Reading a Nanobody Against an Archaeal LAGLIDADG Homing Endonuclease, One Variant at a Time

Our target was a LAGLIDADG domain-containing homing endonuclease from Archaea, and our binder was a nanobody, with both chains numbered sequentially.

Target sequence: MPKRIELAWAAGFFDGEGSISVVQRPHRAYWYPLVQVGNKERTPIERFREIIGTGFIFTRRQDRFNMWIAASKKAEHALVQIIPYLVVKRRQAQLALLARKCYSDGRREIDLVQIGREIRTLNSKKGRRLPIPDIRE

Starting nanobody, the first parent sequence: EVQLVESGGGVVQPGGSLRLSCAASGSNFSDNAMAWYRQAPGKQRELVALILWKSLRFSADSVKGRFTISRVNAKDTVYLQMNSLRPEDTALYYCYMEDLNVPGVRGYWGQGTLVTVSS

Structure prediction before any mutation:
């Protein structure tokens, strides 16, 4: 199992370079989390996968950009490990894990479209992308 | 360890209102999802409303526009405001809490508070 210091690094790297989304297949009412981390340097991408223990690395040939990708259960496995150490993307990770649970349980009372919308709002590059931190009461 | 205590149930006429409360103890309240479920006789327990963080709310279609979940983190309390109550809302209502950061860990349930809607 990865050590806390390794997971904290992976979370910090993911906070800076990562992306969380929920993929929707409307005709199938099908939702799954998709997580990615990218960098021009391959070494941190390889280290990230080694720490997480799953996911695929893809290198785009035209500019040699490296991406680690995980979907569905693999995305869940990654997020569960790093979420205690996330700062920037913690809320998106919580929503992605909720979407995974809702899909696997077949629960229709939770609006997966709303979850996807909230993740996109949190991911925005506009000023609202960096909301005031949640003050714990 | 973690305790959830519901209150506010009772008997009310159709069209009436009730406010349920759930006091939580023994956990970091603000990192948890808080929810209300209900179970009518002979039926499966169903989600009624869910709140994440301060204000991200989800609710069942059958209660949208009538029920509102809210939370006050400083009081470790979650509420369910139930308006325009109908006989089909009659059920035992449960408070539920789960840690969003540790999926697969079983959530916590309160003992339930009974809501009866009858004329």

Every structure here, and every verdict on whether a mutation strengthened, weakened or preserved binding, was computed rather than measured.

1. The first variant carried N28D and N101E. N28, in CDR1, had no steady contact with the target, while N101, in CDR3, hydrogen-bonded to the target's Q94. Record for N28D with N101E: predicted outcome, a large loss of affinity. The model found no binding pose it could trust, so no new contacts could be read. Glutamate is longer than asparagine and charged, so it may not have preserved the bond to Q94. The parent sequence stayed as it was.

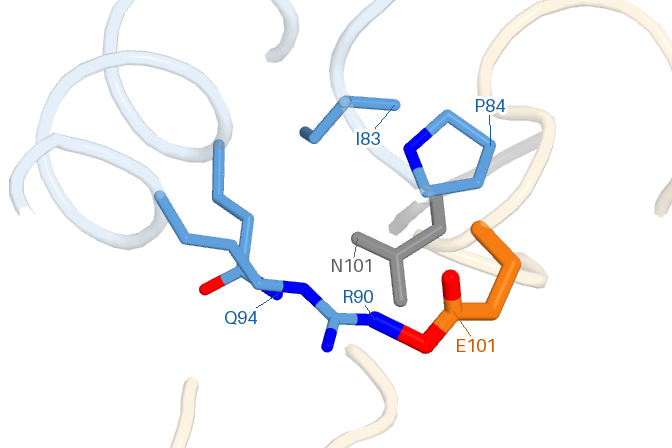
Close-up of N101E, with the old side chain in gray, the new one in orange, and target residues I83, P84, R90 and Q94 in blue. Here and below, any dashes link polar atoms that lie close in one sampled model; the text goes by what most predictions agree on, which may be fewer bonds.

2. Next came N101Q with P103F. N101 again started from its hydrogen bond to Q94, and P103, further along CDR3, rested against the target's V80 and L97. The pair was likely, relative to the parent sequence, to be detrimental to binding the target. Again the model gave no dependable pose. Glutamine kept the amide but was longer, and phenylalanine was much bulkier than proline, so crowding is a reasonable suspicion. The parent sequence was kept.

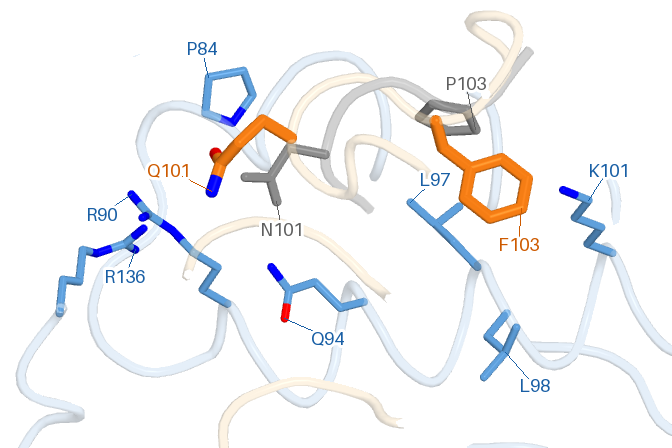
Close-up of N101Q and P103F, the variant laid onto the earlier design's pose, with target residues P84, R90, Q94, L97, L98, K101 and R136.

3. The third variant paired S30Q in CDR1 with R57L in CDR2. S30 had no steady target contact. R57 hydrogen-bonded to the target's Q114 through its backbone, not its side chain. With both mutations engineered in, the target was predicted to find the binder a much looser partner. No reliable pose emerged. Leucine also has a backbone that could make that bond, so the known contacts don't explain the result. Neither mutation was carried forward.

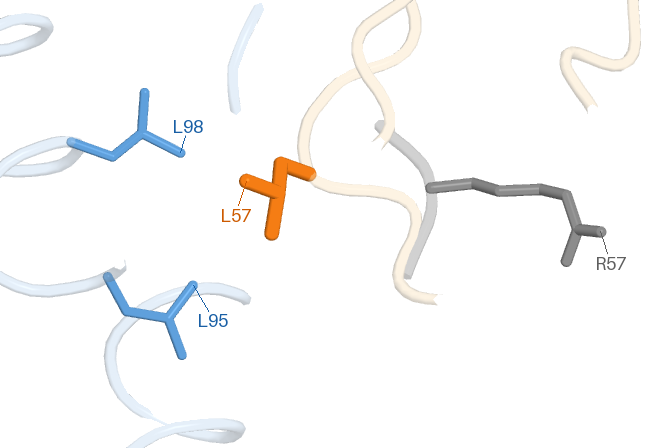
Close-up of R57L, the variant laid onto the earlier design's pose, with target residues L95 and L98.

4. Here S30W was combined with N101E. S30 was still without a steady contact, and N101 still held Q94. This variant's affinity for the target was estimated to be far lower than that of the parent sequence. The pose could not be trusted. N101E had now appeared in two losing pairs, which fits a poor match for a longer, charged side chain at 101, though the large tryptophan at 30 could have contributed. The parent sequence stood.

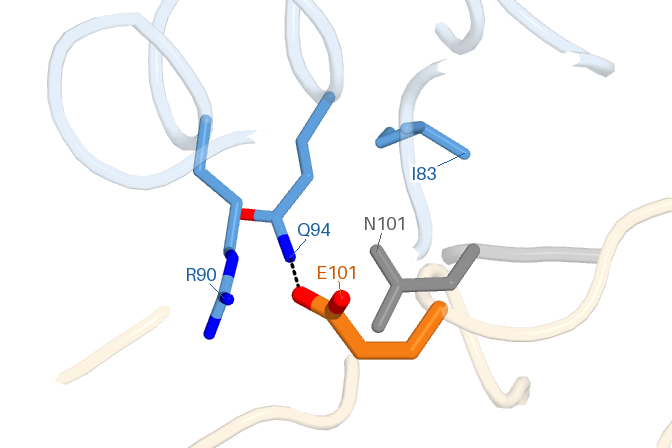
Close-up of N101E, with target residues I83, R90 and Q94.

5. We then turned to CDR2, with L50T and L52F. L50 sat against the target's I110, and L52 made only slight contact with L95 and L98. Record for L50T with L52F: predicted outcome, loss of affinity. The model did not settle on a convincing pose. Threonine is smaller and more polar than leucine, so it probably suited greasy I110 less well, but L52F was not tested apart from it. Both mutations were dropped.

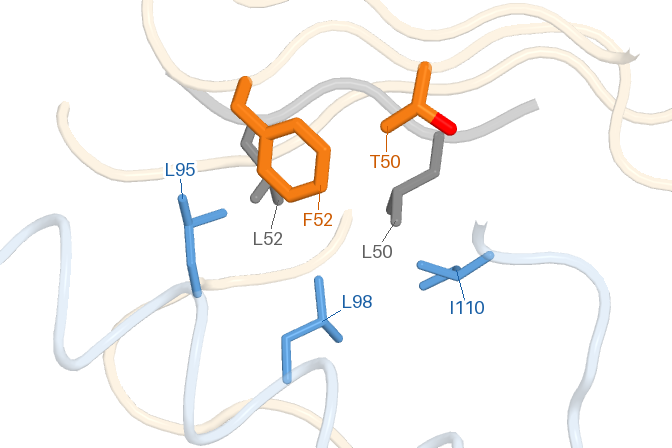
Close-up of L50T and L52F, with target residues L95, L98 and I110.

6. The sixth variant held L50E and E98A. L50 started from its contact with I110, and E98, in CDR3, formed a salt bridge with the target's K101. The double mutation was likely, relative to the parent sequence, to be strongly detrimental to binding the target. No trustworthy pose came back. The pair placed a charge beside greasy I110 and removed one facing K101; either change could plausibly hurt. The parent sequence was unchanged.

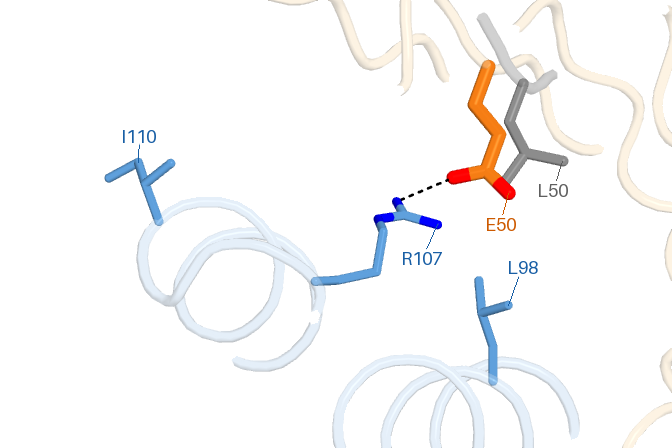
Close-up of L50E, with target residues L98, R107 and I110.

7. Now W53R with N101S. W53, in CDR2, lay against the target's R91 and L95 and hydrogen-bonded to Q94, the same residue N101 was holding. If both were engineered in, the target was expected to find the binder a far looser partner. The interface could not be modelled with confidence. Arginine at 53 brought positive charge towards R91, so repulsion is a likely contributor, with N101S as a possible second. We returned to the parent sequence.

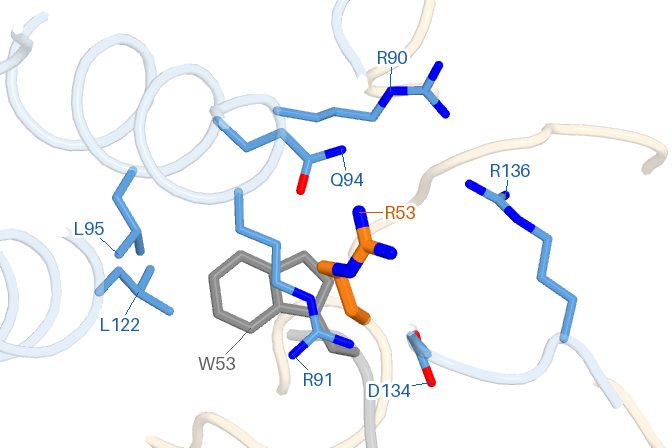
Close-up of W53R, the variant laid onto the earlier design's pose, with target residues R90, R91, Q94, L95, L122, D134 and R136.

8. This one joined R57L to F58N. R57 made its backbone hydrogen bond to Q114, and F58, also in CDR2, covered the target's I110, Q114 and I115. The variant's affinity for the target was estimated to be far lower than that of the parent sequence. No pose was firm enough to interpret. Asparagine is polar and would be expected to cover I110 and I115 poorly, though R57L came along too. Neither mutation was kept.

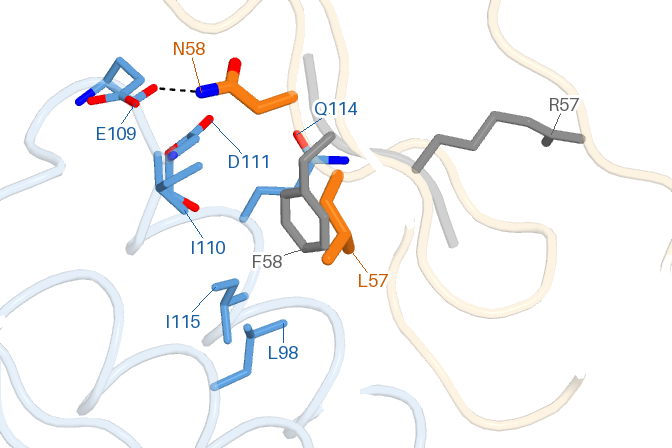
Close-up of R57L and F58N, with target residues L98, E109, I110, D111, Q114 and I115.

9. The ninth variant carried K54N and N101T. K54, in CDR2, had no steady contact, and N101 had its bond to Q94. Record for K54N with N101T: predicted outcome, loss of affinity. This time there was a pose to read, and it had shifted. N54 hydrogen-bonded to the target's E118, T101 only grazed P84 and R90, D31 formed a salt bridge and a backbone hydrogen bond with R91, and A33 met L98. Gone were Y37's bond to R107, W53's bond to Q94 and E98's salt bridge with K101. The new contacts probably did not repay those losses. The parent sequence remained.

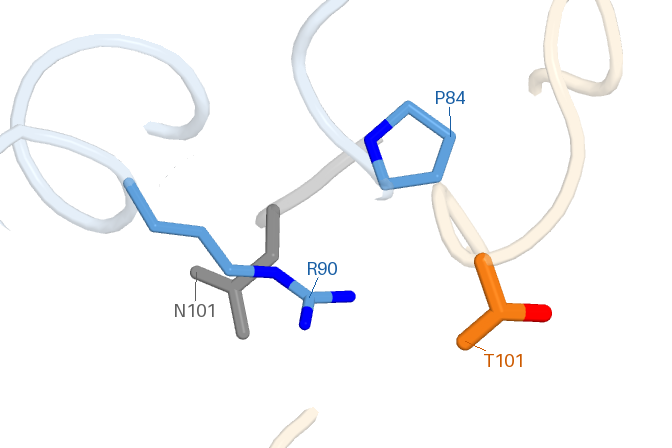
Close-up of N101T, the old binder laid onto the new pose, with target residues P84 and R90.

10. Back in CDR2, we had L56F and F58I. L56 touched the target's E118, while F58 covered I110, Q114 and I115. The pair was likely, relative to the parent sequence, to be beneficial for binding the target. F56 now reached L95 and Q114 as well as E118, I58 kept I110 and I115, and the binder's K64 gained a salt bridge with D111. The larger aromatic ring at 56 may have covered more of the surface, but the two mutations were never separated. F56 and I58 were carried into the new parent sequence.

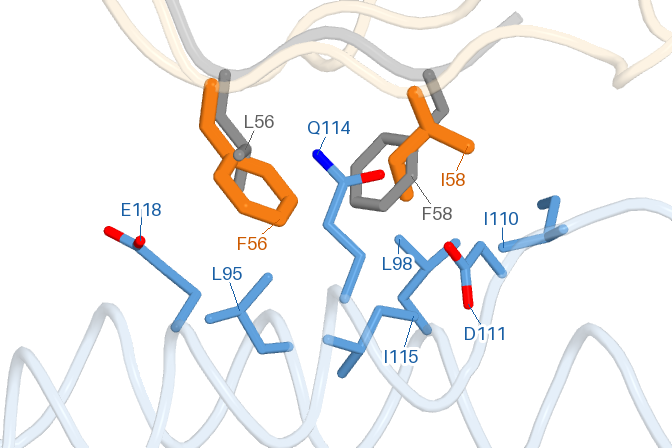
Close-up of L56F and F58I, with target residues L95, L98, I110, D111, Q114, I115 and E118.

11. On that background came W53F and E98D. W53 rested against R91 and L95 and hydrogen-bonded to Q94; E98 had its salt bridge with K101. With both engineered in, the target was predicted to find the binder a looser partner. F53 kept R91 and L95 and touched Q94, but without the hydrogen bond, which a phenylalanine side chain cannot make. D98 kept the salt bridge. L47, L52 and F56 gained contacts with R107, L95 and I115 respectively, while K64 lost D111. The missing polar contacts may account for the drop. The parent sequence was retained.

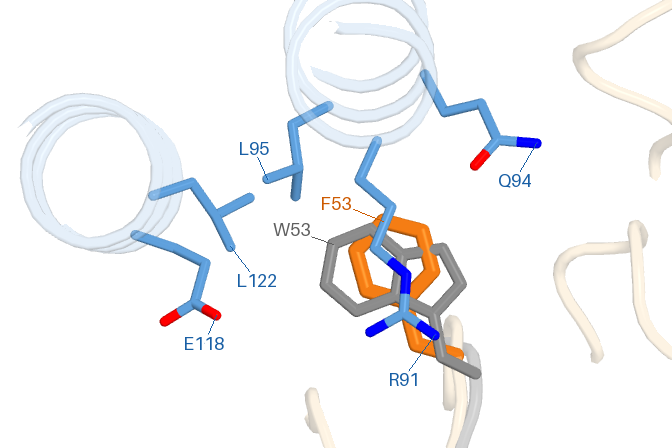
Close-up of W53F, with target residues R91, Q94, L95, E118 and L122.

12. Two CDR3 mutations followed, D99N and P103A. D99 had no steady target contact, and P103 rested against V80. This variant's affinity for the target was estimated to be far higher than that of the parent sequence. The pose shifted. N99 made a backbone hydrogen bond to K101, A103 sat against E76, D31 hydrogen-bonded to Q94, and L52 reached L98. Y37 exchanged R107 for E109, while L47 lost I110 and W53 lost its bond to Q94. The smaller alanine may have let the loop resettle, but the contributions cannot be divided. N99 and A103 joined F56 and I58 in the parent sequence.

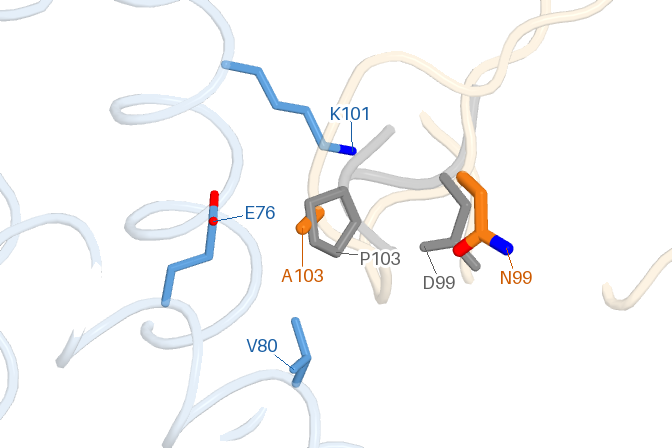
Close-up of D99N and P103A, the old binder laid onto the new pose, with target residues E76, V80 and K101.

13. Then L52V with L100F. L52 covered the target's L95 and L98, and L100, in CDR3, sat against Q94. Record for L52V with L100F: predicted outcome, loss of affinity. V52 kept L95 but lost L98, as a shorter side chain might, and F100 stayed on Q94. W53 exchanged its hydrogen bond to E118 for one to Q94, I58 gained I115, and E98 touched K101, but D31 lost Q94 and L47 lost E109. The parent sequence was kept.

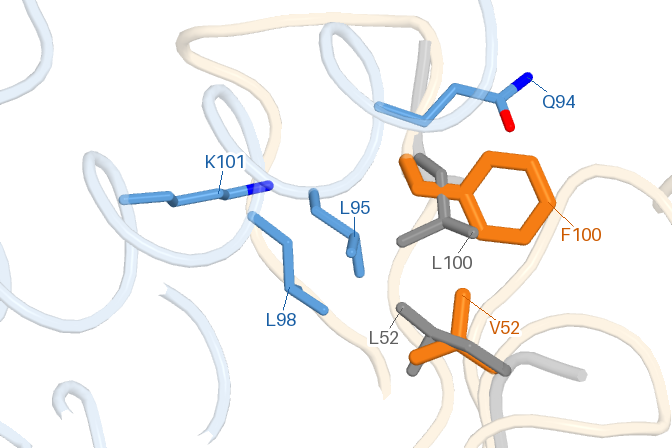
Close-up of L52V and L100F, with target residues Q94, L95, L98 and K101.

14. This variant had S55R and L100T. S55, in CDR2, hydrogen-bonded to E118, and L100 rested on Q94. The pair was likely, relative to the parent sequence, to be strongly detrimental to binding the target. No credible pose was produced. Arginine's charge should have suited E118, so charge does not explain the result; arginine's size or threonine's smaller, more polar side chain might. Both were discarded.

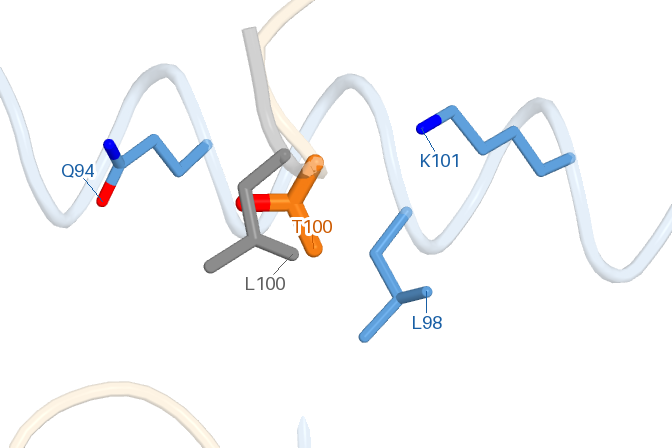
Close-up of L100T, the variant laid onto the earlier design's pose, with target residues Q94, L98 and K101.

15. Next, Y96F and L100Y, both in CDR3. Y96 had only a light touch on the target's R107, and L100 sat against Q94. With both engineered in, the target was expected to find the binder a much looser partner. F96 still brushed R107, but Y100 moved to L97. Y37 exchanged E109 for R107 and L50 gained L98, while D31 lost Q94 and W53 lost E118. The bulkier tyrosine may have disturbed those neighbors. The parent sequence stood.

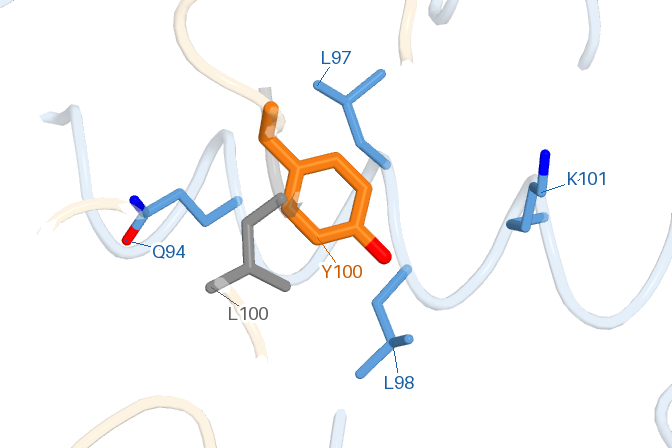
Close-up of L100Y, with target residues Q94, L97, L98 and K101.

16. Y96F returned, now with D31N. D31, in CDR1, formed a salt bridge with R90 and a hydrogen bond to Q94; Y96 lightly touched R107. The variant's affinity for the target was estimated to be far lower than that of the parent sequence. N31 kept only a faint contact with Q94, while F96 sat more firmly on R107. L47 gained I110, L50 gained L98, and W53 exchanged E118 for Q94, but L52 lost L98 and S55 lost E118. Losing the negative charge opposite R90 is the likeliest reason. Neither mutation was adopted.

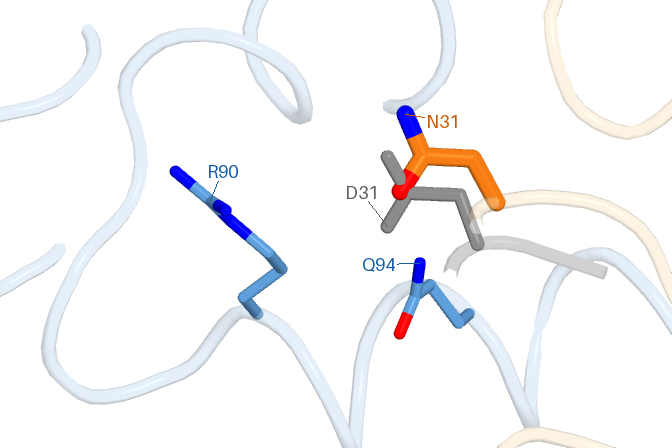
Close-up of D31N, with target residues R90 and Q94.

17. The next pair was L52M and E98I. L52 covered L95 and L98, and E98 now formed salt bridges with both K101 and R107. Record for L52M with E98I: predicted outcome, a large loss of affinity. The pose shifted. M52 kept both leucines and added Q94, whereas I98 barely reached L98. L50 gained L98, I58 gained I115, and W53 exchanged E118 for Q94; D31 lost Q94 and Y37 lost E109. Removing the acid that faced two positive residues is the more plausible cause, though not an isolated one. The parent sequence was unchanged.

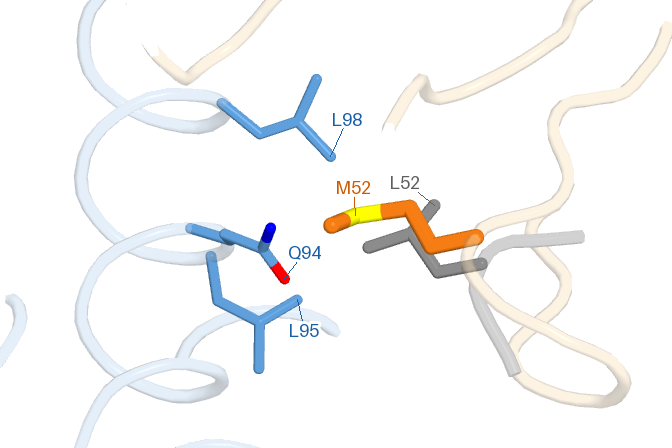
Close-up of L52M, with target residues Q94, L95 and L98.

18. Finally, D31T with A103T. D31 had its salt bridge with R90 and its bond to Q94, and A103 rested against E76. The pair was likely, relative to the parent sequence, to be strongly detrimental to binding the target. T31 kept Q94 through a backbone hydrogen bond but had no charge to offer R90, which probably mattered. T103 stayed on E76. L50 and L100 gained L98, while W53 and S55 lost E118 and I58 lost I110. Neither mutation was carried forward.

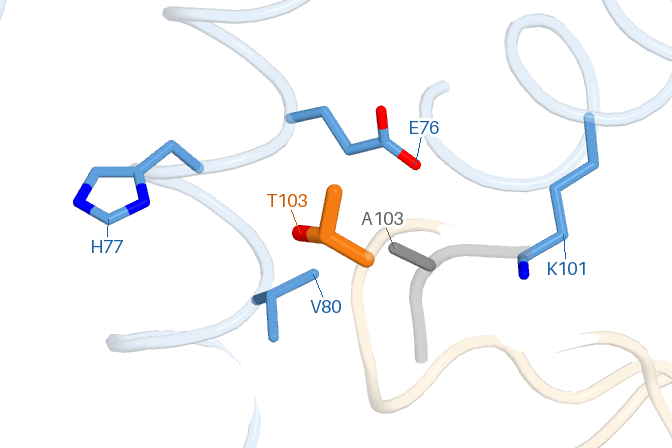
Close-up of A103T, with target residues E76, H77, V80 and K101.

The overall best was therefore the parent sequence from variant 12, with L56F, F58I, D99N and P103A. Its affinity was predicted to be far higher than that of the starting nanobody.

Final nanobody: EVQLVESGGGVVQPGGSLRLSCAASGSNFSDNAMAWYRQAPGKQRELVALILWKSFRISADSVKGRFTISRVNAKDTVYLQMNSLRPEDTALYYCYMENLNVAGVRGYWGQGTLVTVSS

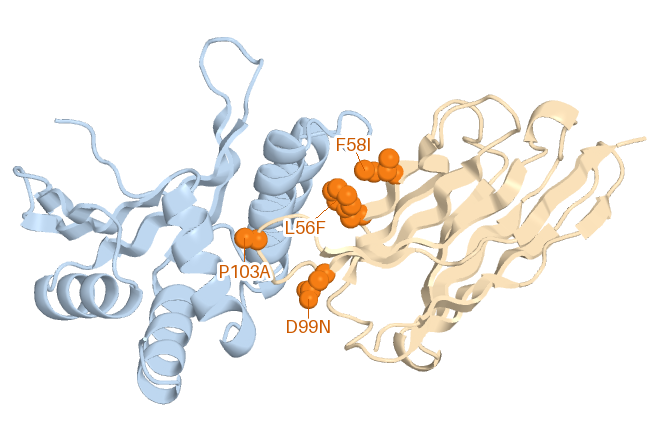
The whole final complex, with the target in pale blue, the binder in pale orange, and the side chains that differ from the start as orange spheres.

So what did this target want from a binder? The predictions favored a greasy CDR2 surface over the target's L95, L98 and I110: leucine at 50 and 52, phenylalanine at 56 and isoleucine at 58. Polar or charged replacements at 50 and 58 appeared only in losing pairs, and so did every substitution at 52, even greasy ones.

Around that surface, they favored acids facing the target's basic residues: D31 towards R90, and E98 towards K101 and R107. Every variant that changed either one lost, including the one with E98D, which kept its salt bridge. W53 was best left as tryptophan, which offers both an aromatic surface and a hydrogen bond; arginine there risks repulsion from R91.

In CDR3, they favored asparagine at 101 for Q94, leucine at 100, and a small residue at 103. Longer, shorter and charged replacements at 101 all lost, as did bulkier or more polar ones at 100. At 103, alanine came with the large gain, while phenylalanine and threonine appeared in losses.

Nearly all these lessons rest on paired mutations, so they are leads for single-mutation tests, and whether any of these nanobodies really binds is unknown.